Student: How does a small protein grip a site that offers greasy side chains alongside the polar backbone of an exposed strand edge? The target is carbon monoxide dehydrogenase subunit G from Pseudomonadota, and the design is a 72-residue minibinder.

Target sequence: MDLTGSYTIPAKQSAVWAALNDPDILKECIPGCETLSMLSETEFAATIVAKIGPLKARFTGRVELSEIDPDNGYRIRGEGSGGVAGFAKGGARVHLQGAGDGTVLTYEIEAQISGKLAQLGSRLITGVVNSMAEKFFTTLVSKVTLGGPTEDGSSNA

Starting binder: SEKEEAMLTIYLLAMFLAEIFARHGNFKAEIEYEDLTFSHRIRKSENEEDLERRIEEFSEALIRFFEAIEAQ

Tutor: It has to cover the hydrophobic surface and replace the hydrogen bonds that the edge makes with water. Here the binder's first helix lies against nonpolar target residues, while its first strand pairs with target K56, R58 and T60. Every structure and outcome we discuss is computed, with no affinity measured. Each mutant is compared with the template, the best binder so far.

Student: Binder L12 touches target V129 and M132, and binder E32 pairs with the backbone of target K56. Is the prediction a gain, a loss or no change from L12K+E32L?

Tutor: No real change. The pose shifts, K12 rests against target L124, and L32 keeps the backbone bond. Lysine's long carbon chain may partly stand in for leucine.

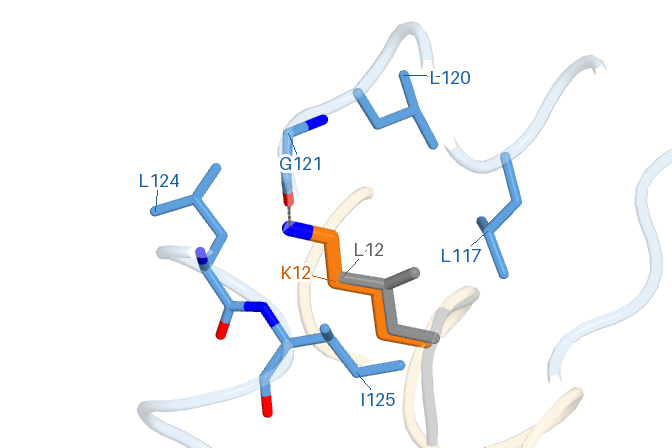
L12K near target L117, L120, G121, L124 and I125, with the old binder laid onto the new pose, the old side chain gray, the new one orange and target residues blue. Here and below, any dashes link polar atoms that lie close in one sampled model; only those that persist from model to model count as bonds in the text.

Student: E30 pairs with target R58, and E67 touches target K116. Suppose E30D+E67K were present. Would the predicted binding be poorer?

Tutor: No, about as good as before. The pose shifts and K67 has no lasting contact, but D30 keeps the pairing, which uses backbone atoms. The K116 contact seems dispensable.

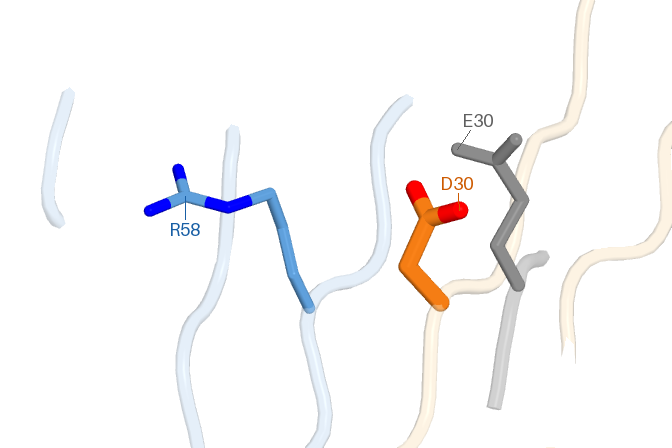
E30D beside target R58.

Student: A29 sits against target F59, next to the pairing residue E30. Rate A29D+E30Y as modelled: helps, hurts or neutral?

Tutor: It hurts badly, and no reliable bound arrangement emerges. Pressing a charged aspartate against phenylalanine is a plausible cause, though the tyrosine may contribute.

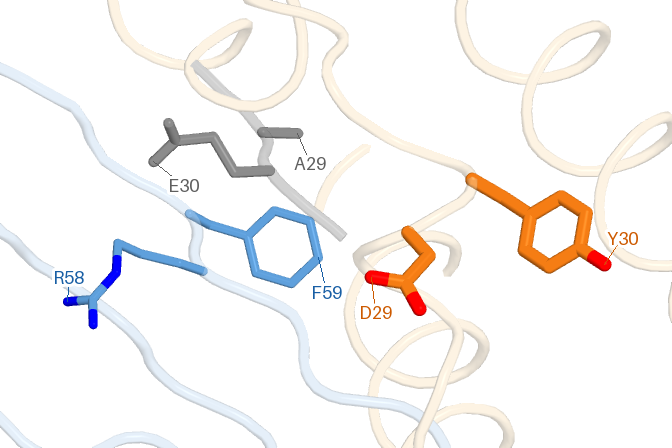
A29D+E30Y near target R58 and F59, with the mutant laid onto the template's pose.

Student: L17 contacts target I48 and F59. Is L17I predicted to strengthen binding?

Tutor: Yes, and this mutant becomes the template. I17 keeps only F59, but the pose shifts, bringing binder L8 to target L117 and binder L12 to target G121 and I125. The differently branched side chain may let the helix seat better.

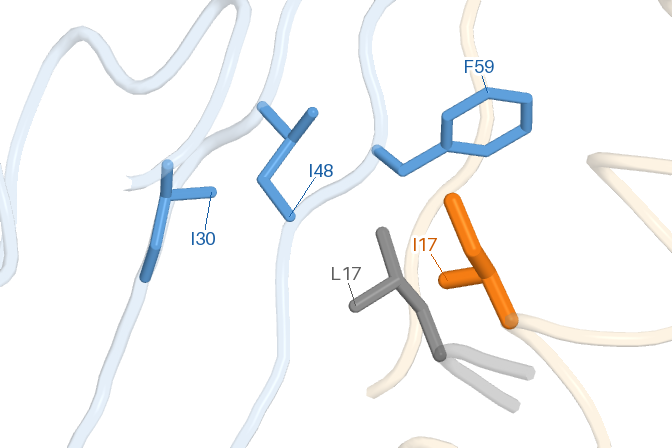
L17I near target I30, I48 and F59.

Student: Y11 only grazes target F87. Do the predictions show a gain, a loss or no change from Y11Q?

Tutor: Essentially no change. Q11 reaches target L117 while binder L8 loses it, so the contacts may simply trade off.

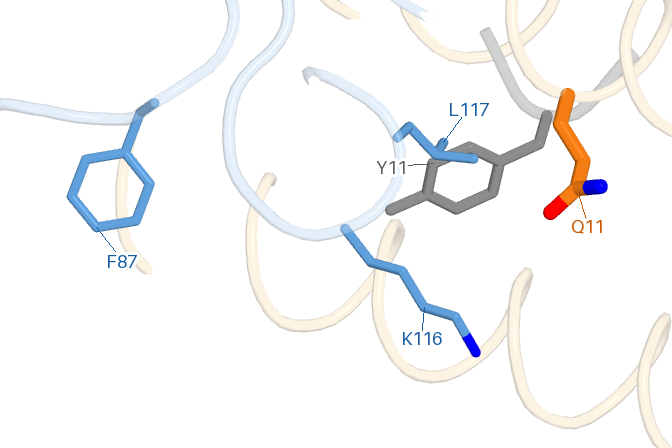
Y11Q near target F87, K116 and L117.

Student: K28 pairs with the backbone of target T60. With K28L, would you expect a poorer binder?

Tutor: Yes, a poorer one. The backbone bond survives, but binder H24 loses its hydrogen bond to target E64. Leucine may be ill suited to this polar stretch of the sheet.

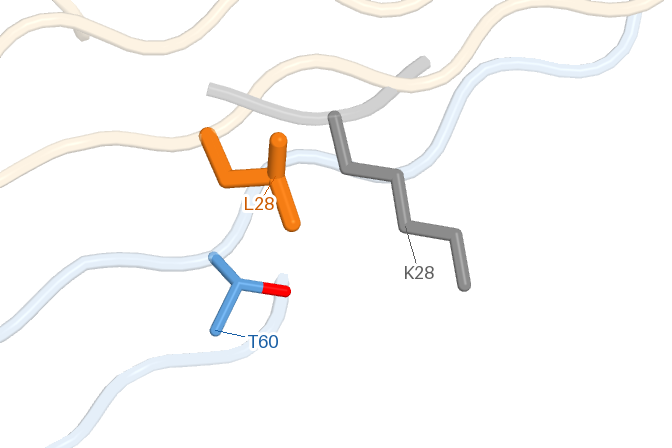
K28L beside target T60.

Student: L8 touches target L117, L120 and L124, while E30 both pairs with and leans on target R58. Is L8V+E30Q predicted to help, hurt or be neutral?

Tutor: It hurts. The shorter V8 misses L117, and Q30 keeps only the backbone bond. Either reduced hydrophobic reach or the loss of a negative charge beside arginine could be responsible.

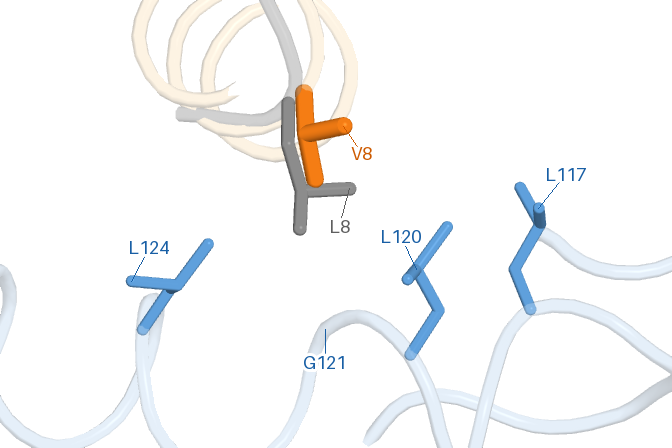
L8V near target L117, L120, G121 and L124.

Student: L12 now meets target I113, G121 and I125. Does L12A strengthen the modelled binding?

Tutor: No, it stays about the same. A12 retains only I125, while binder F16 picks up target I109. Leucine apparently adds little at this position.

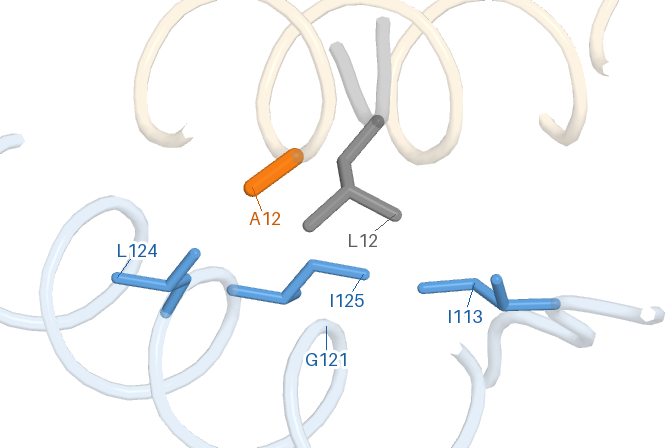
L12A near target I113, G121, L124 and I125.

Student: T9 lies against target I52. What is predicted for T9L: gain, loss or no change?

Tutor: No change to speak of. L9 touches the same isoleucine and finds no new partner, which probably leaves its extra bulk unused.

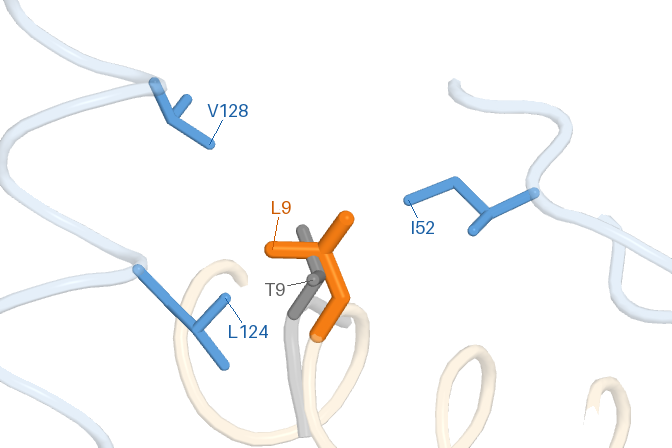
T9L near target I52, L124 and V128.

Student: F16 contacts target A88, G90, A111 and I113, while E52 just brushes target G82, A85 and G86. Suppose we have F16I+E52D. Is the expected binding poorer?

Tutor: Yes, it is poorer. D52 meets target F87, but I16 has no consistent partner. Isoleucine probably cannot reach as far as the ring does, although the two mutations are not separated.

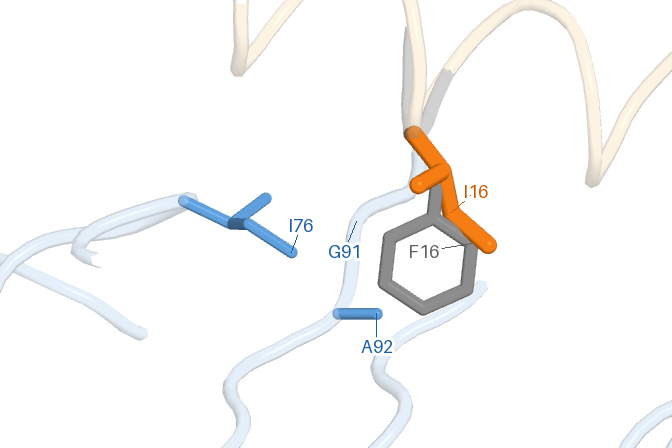
F16I near target I76, G91 and A92, with the old binder laid onto the new pose.

Student: M7 rests on target L55, and A14 on target F59. How does M7G+A14L rate in the predictions?

Tutor: It hurts a great deal. G7 loses contact, L14 stays on F59, and binder I10 comes off target A57. Glycine removes a side chain and can loosen a helix, while leucine may crowd a space that fits alanine. Either could be at fault.

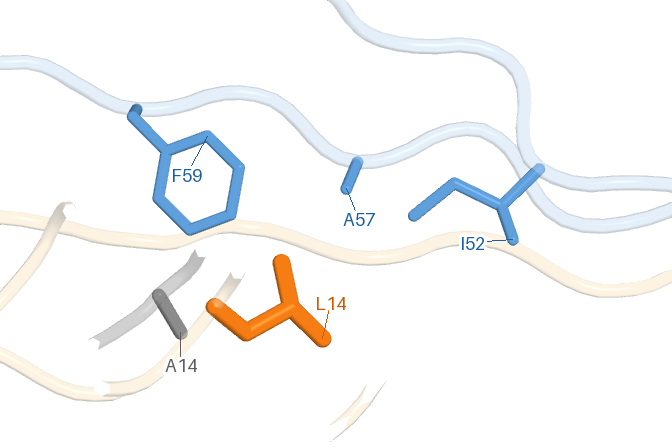
A14L near target I52, A57 and F59.

Student: Y11 skims target F87, and R23 skims target E79 and G80. Should Y11L+R23F strengthen binding, according to the model?

Tutor: No, binding gets weaker. L11 reaches target L117 and F23 meets target R77, but the pose shifts and binder F16 leaves target G90. A greasy ring may suit this charged patch less well than arginine, though L11 could share the blame.

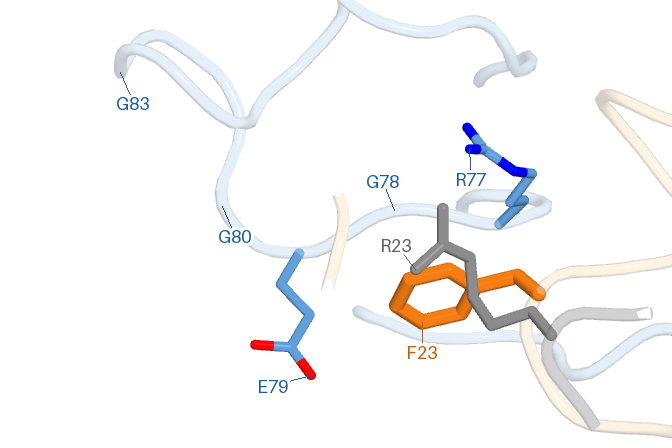
R23F near target R77, G78, E79, G80 and G83.

Student: Y11 has that faint contact with target F87, and L12 touches target I113, G121 and I125. Predicted gain, loss or no change from Y11Q+L12I?

Tutor: A gain, and both mutations enter the template. Q11 meets target L117, I12 nestles among target L120, L124, I125 and V128, and binder L13 reaches target M132. Since Y11Q alone is neutral, isoleucine's fit against this helix likely makes the difference, perhaps with help from Q11.

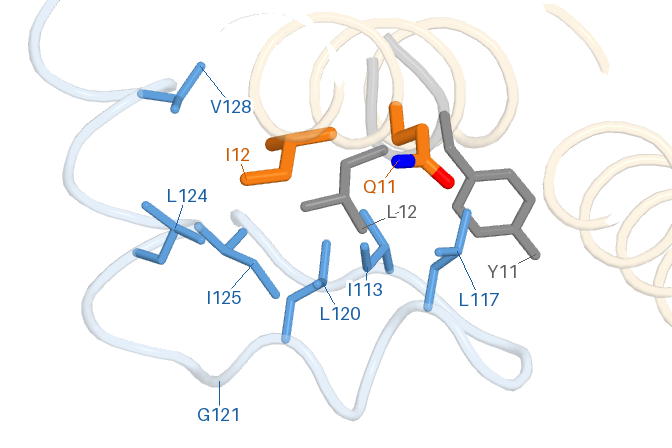
Y11Q+L12I near target I113, L117, L120, G121, L124, I125 and V128.

Student: K28 pairs with target T60, and K44 sits in a loop with no regular target contact. Would K28T+K44Y make a poorer binder in the model?

Tutor: No, a better one, so both are carried forward. T28 keeps the pairing and Y44 stays off the target. Binder F16 gains target M132, and binder H24 bonds to the backbone of target E64 instead of to target E43. Threonine favors strands and may steady this one, but neither mutation can be credited alone.

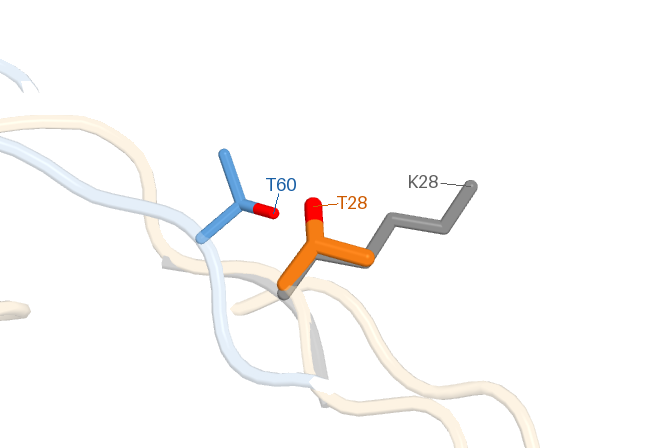
K28T beside target T60.

Student: I20 lies over target G90. Rate the predicted effect of I20E.

Tutor: It hurts severely. E20 makes only glancing contact with target R62, R77, G90 and G91, and binder H24 loses its bond to target E64. Glycine leaves a flat surface that isoleucine can cover, whereas a carboxylate there probably sheds water with little compensation from the nearby arginines.

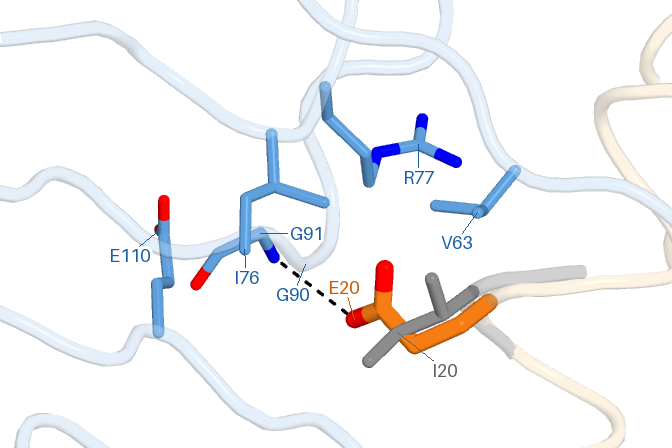
I20E near target V63, I76, R77, G90, G91 and E110.

Student: I10 touches target I52, L55 and A57, and E32 pairs with target K56. Is stronger binding predicted for I10V+E32N?

Tutor: No, weaker. V10 falls short of A57, while N32 keeps the backbone bond. The missing methyl group may leave a gap, though removing a negative charge beside lysine could also matter.

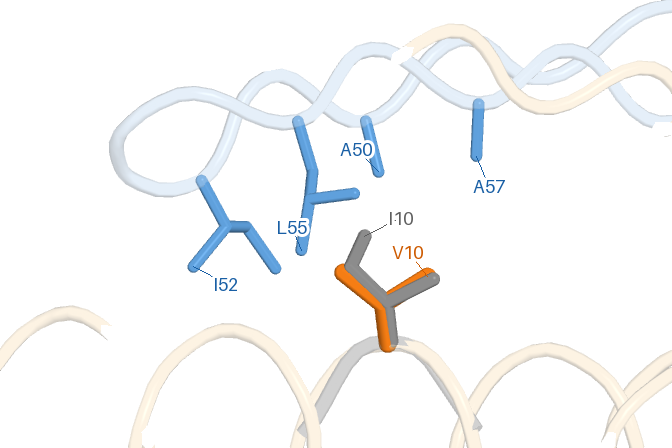
I10V near target A50, I52, L55 and A57.

Student: T28 pairs with target T60. Is T28L a computed gain, a loss or no change?

Tutor: A loss. The backbone bond remains, so the contacts do not explain it. Leucine now trails both lysine and threonine here, suggesting a preference for a polar side chain.

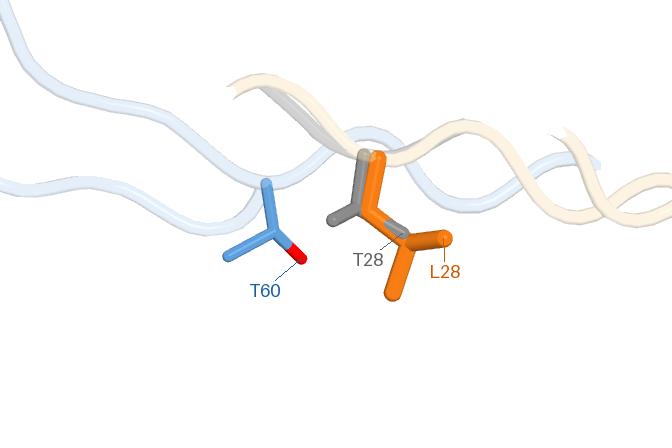
T28L beside target T60.

Student: R23 now leans on target K89, and L62 lightly touches target L117. Suppose R23N+L62F were present. Would predicted binding suffer?

Tutor: Yes, greatly. N23 meets target A88 instead, F62 makes no stable contact, and binder F16, F21 and H24 lose their links to target M132, I48 and E64, respectively. The shorter asparagine or the bulkier phenylalanine may unsettle how the helices sit.

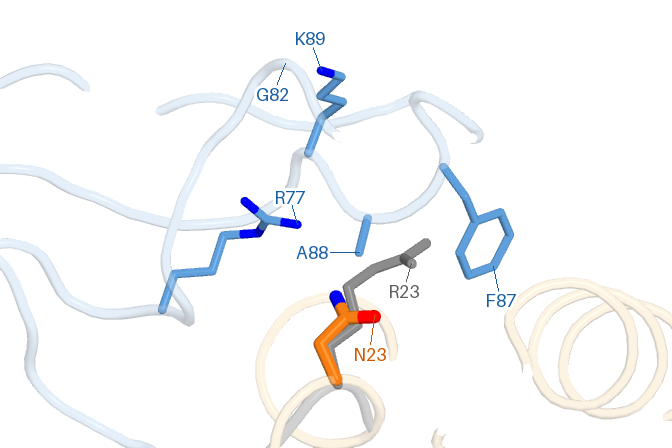
R23N near target R77, G82, F87, A88 and K89.

Student: E48 touches target G82 and G83, with a hydrogen bond to the G83 backbone. Does the model rate E48Q as helpful, harmful or neutral?

Tutor: Neutral. Q48 bonds to the backbone of target E79 and G80 instead, so one polar contact with this loop seems to replace another.

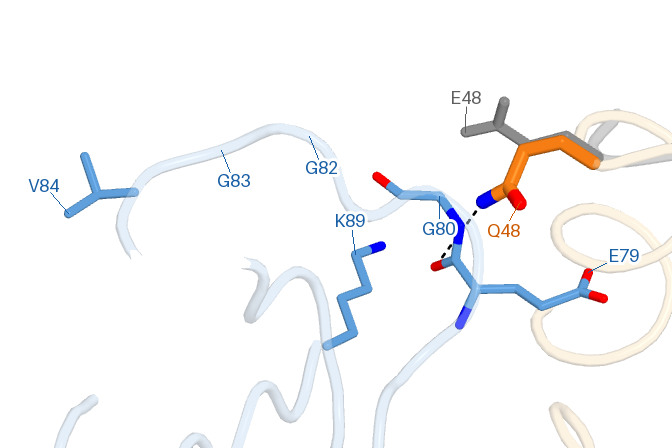
E48Q near target E79, G80, G82, G83, V84 and K89.

Student: Which design comes out best overall?

Tutor: The template carrying Y11Q+L12I+L17I+K28T+K44Y. It is predicted to bind far better than the start, with a confidently modelled interface.

Final binder: SEKEEAMLTIQILAMFIAEIFARHGNFTAEIEYEDLTFSHRIRYSENEEDLERRIEEFSEALIRFFEAIEAQ

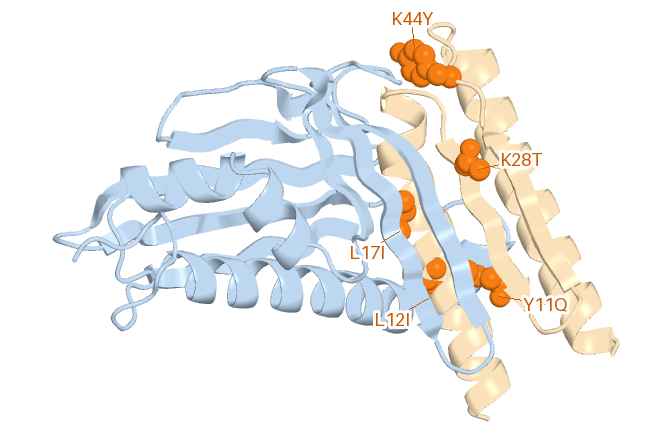
The whole final complex, with the target pale blue, the binder pale orange and side chains that differ from the start as orange spheres.

Student: So what does this target want from a binder?

Tutor: The predictions favor a well-fitted hydrophobic helix beside a paired strand. On the binder's helix, M7 and I10 cover the region around target L55, and L8 and I12 meet the target helix around L120. Small A14 and branched I17 sit on target F59, aromatic F16 reaches target I109, A111, V129 and M132, and nonpolar I20 covers target G90. Shape seems to count for more than bulk, with isoleucine favored over leucine at 17 and probably at 12.

Binder positions 28, 30 and 32 pair through their backbones with target T60, R58 and K56, with a polar residue favored at 28 and small, nonpolar A29 facing target F59. At the rim, the best design keeps R23 beside target K89 and H24 bonded to target E64. Binder positions 9, 11 and 48 tolerate some change.

The clearest things to avoid are glutamate at 20 and leucine at 28. With less certainty, because these come from paired mutations, the predictions also disfavor charge at 29, bulk at 14 or 62, replacing R23, and trimming the side chains at 7, 8, 10 or 16.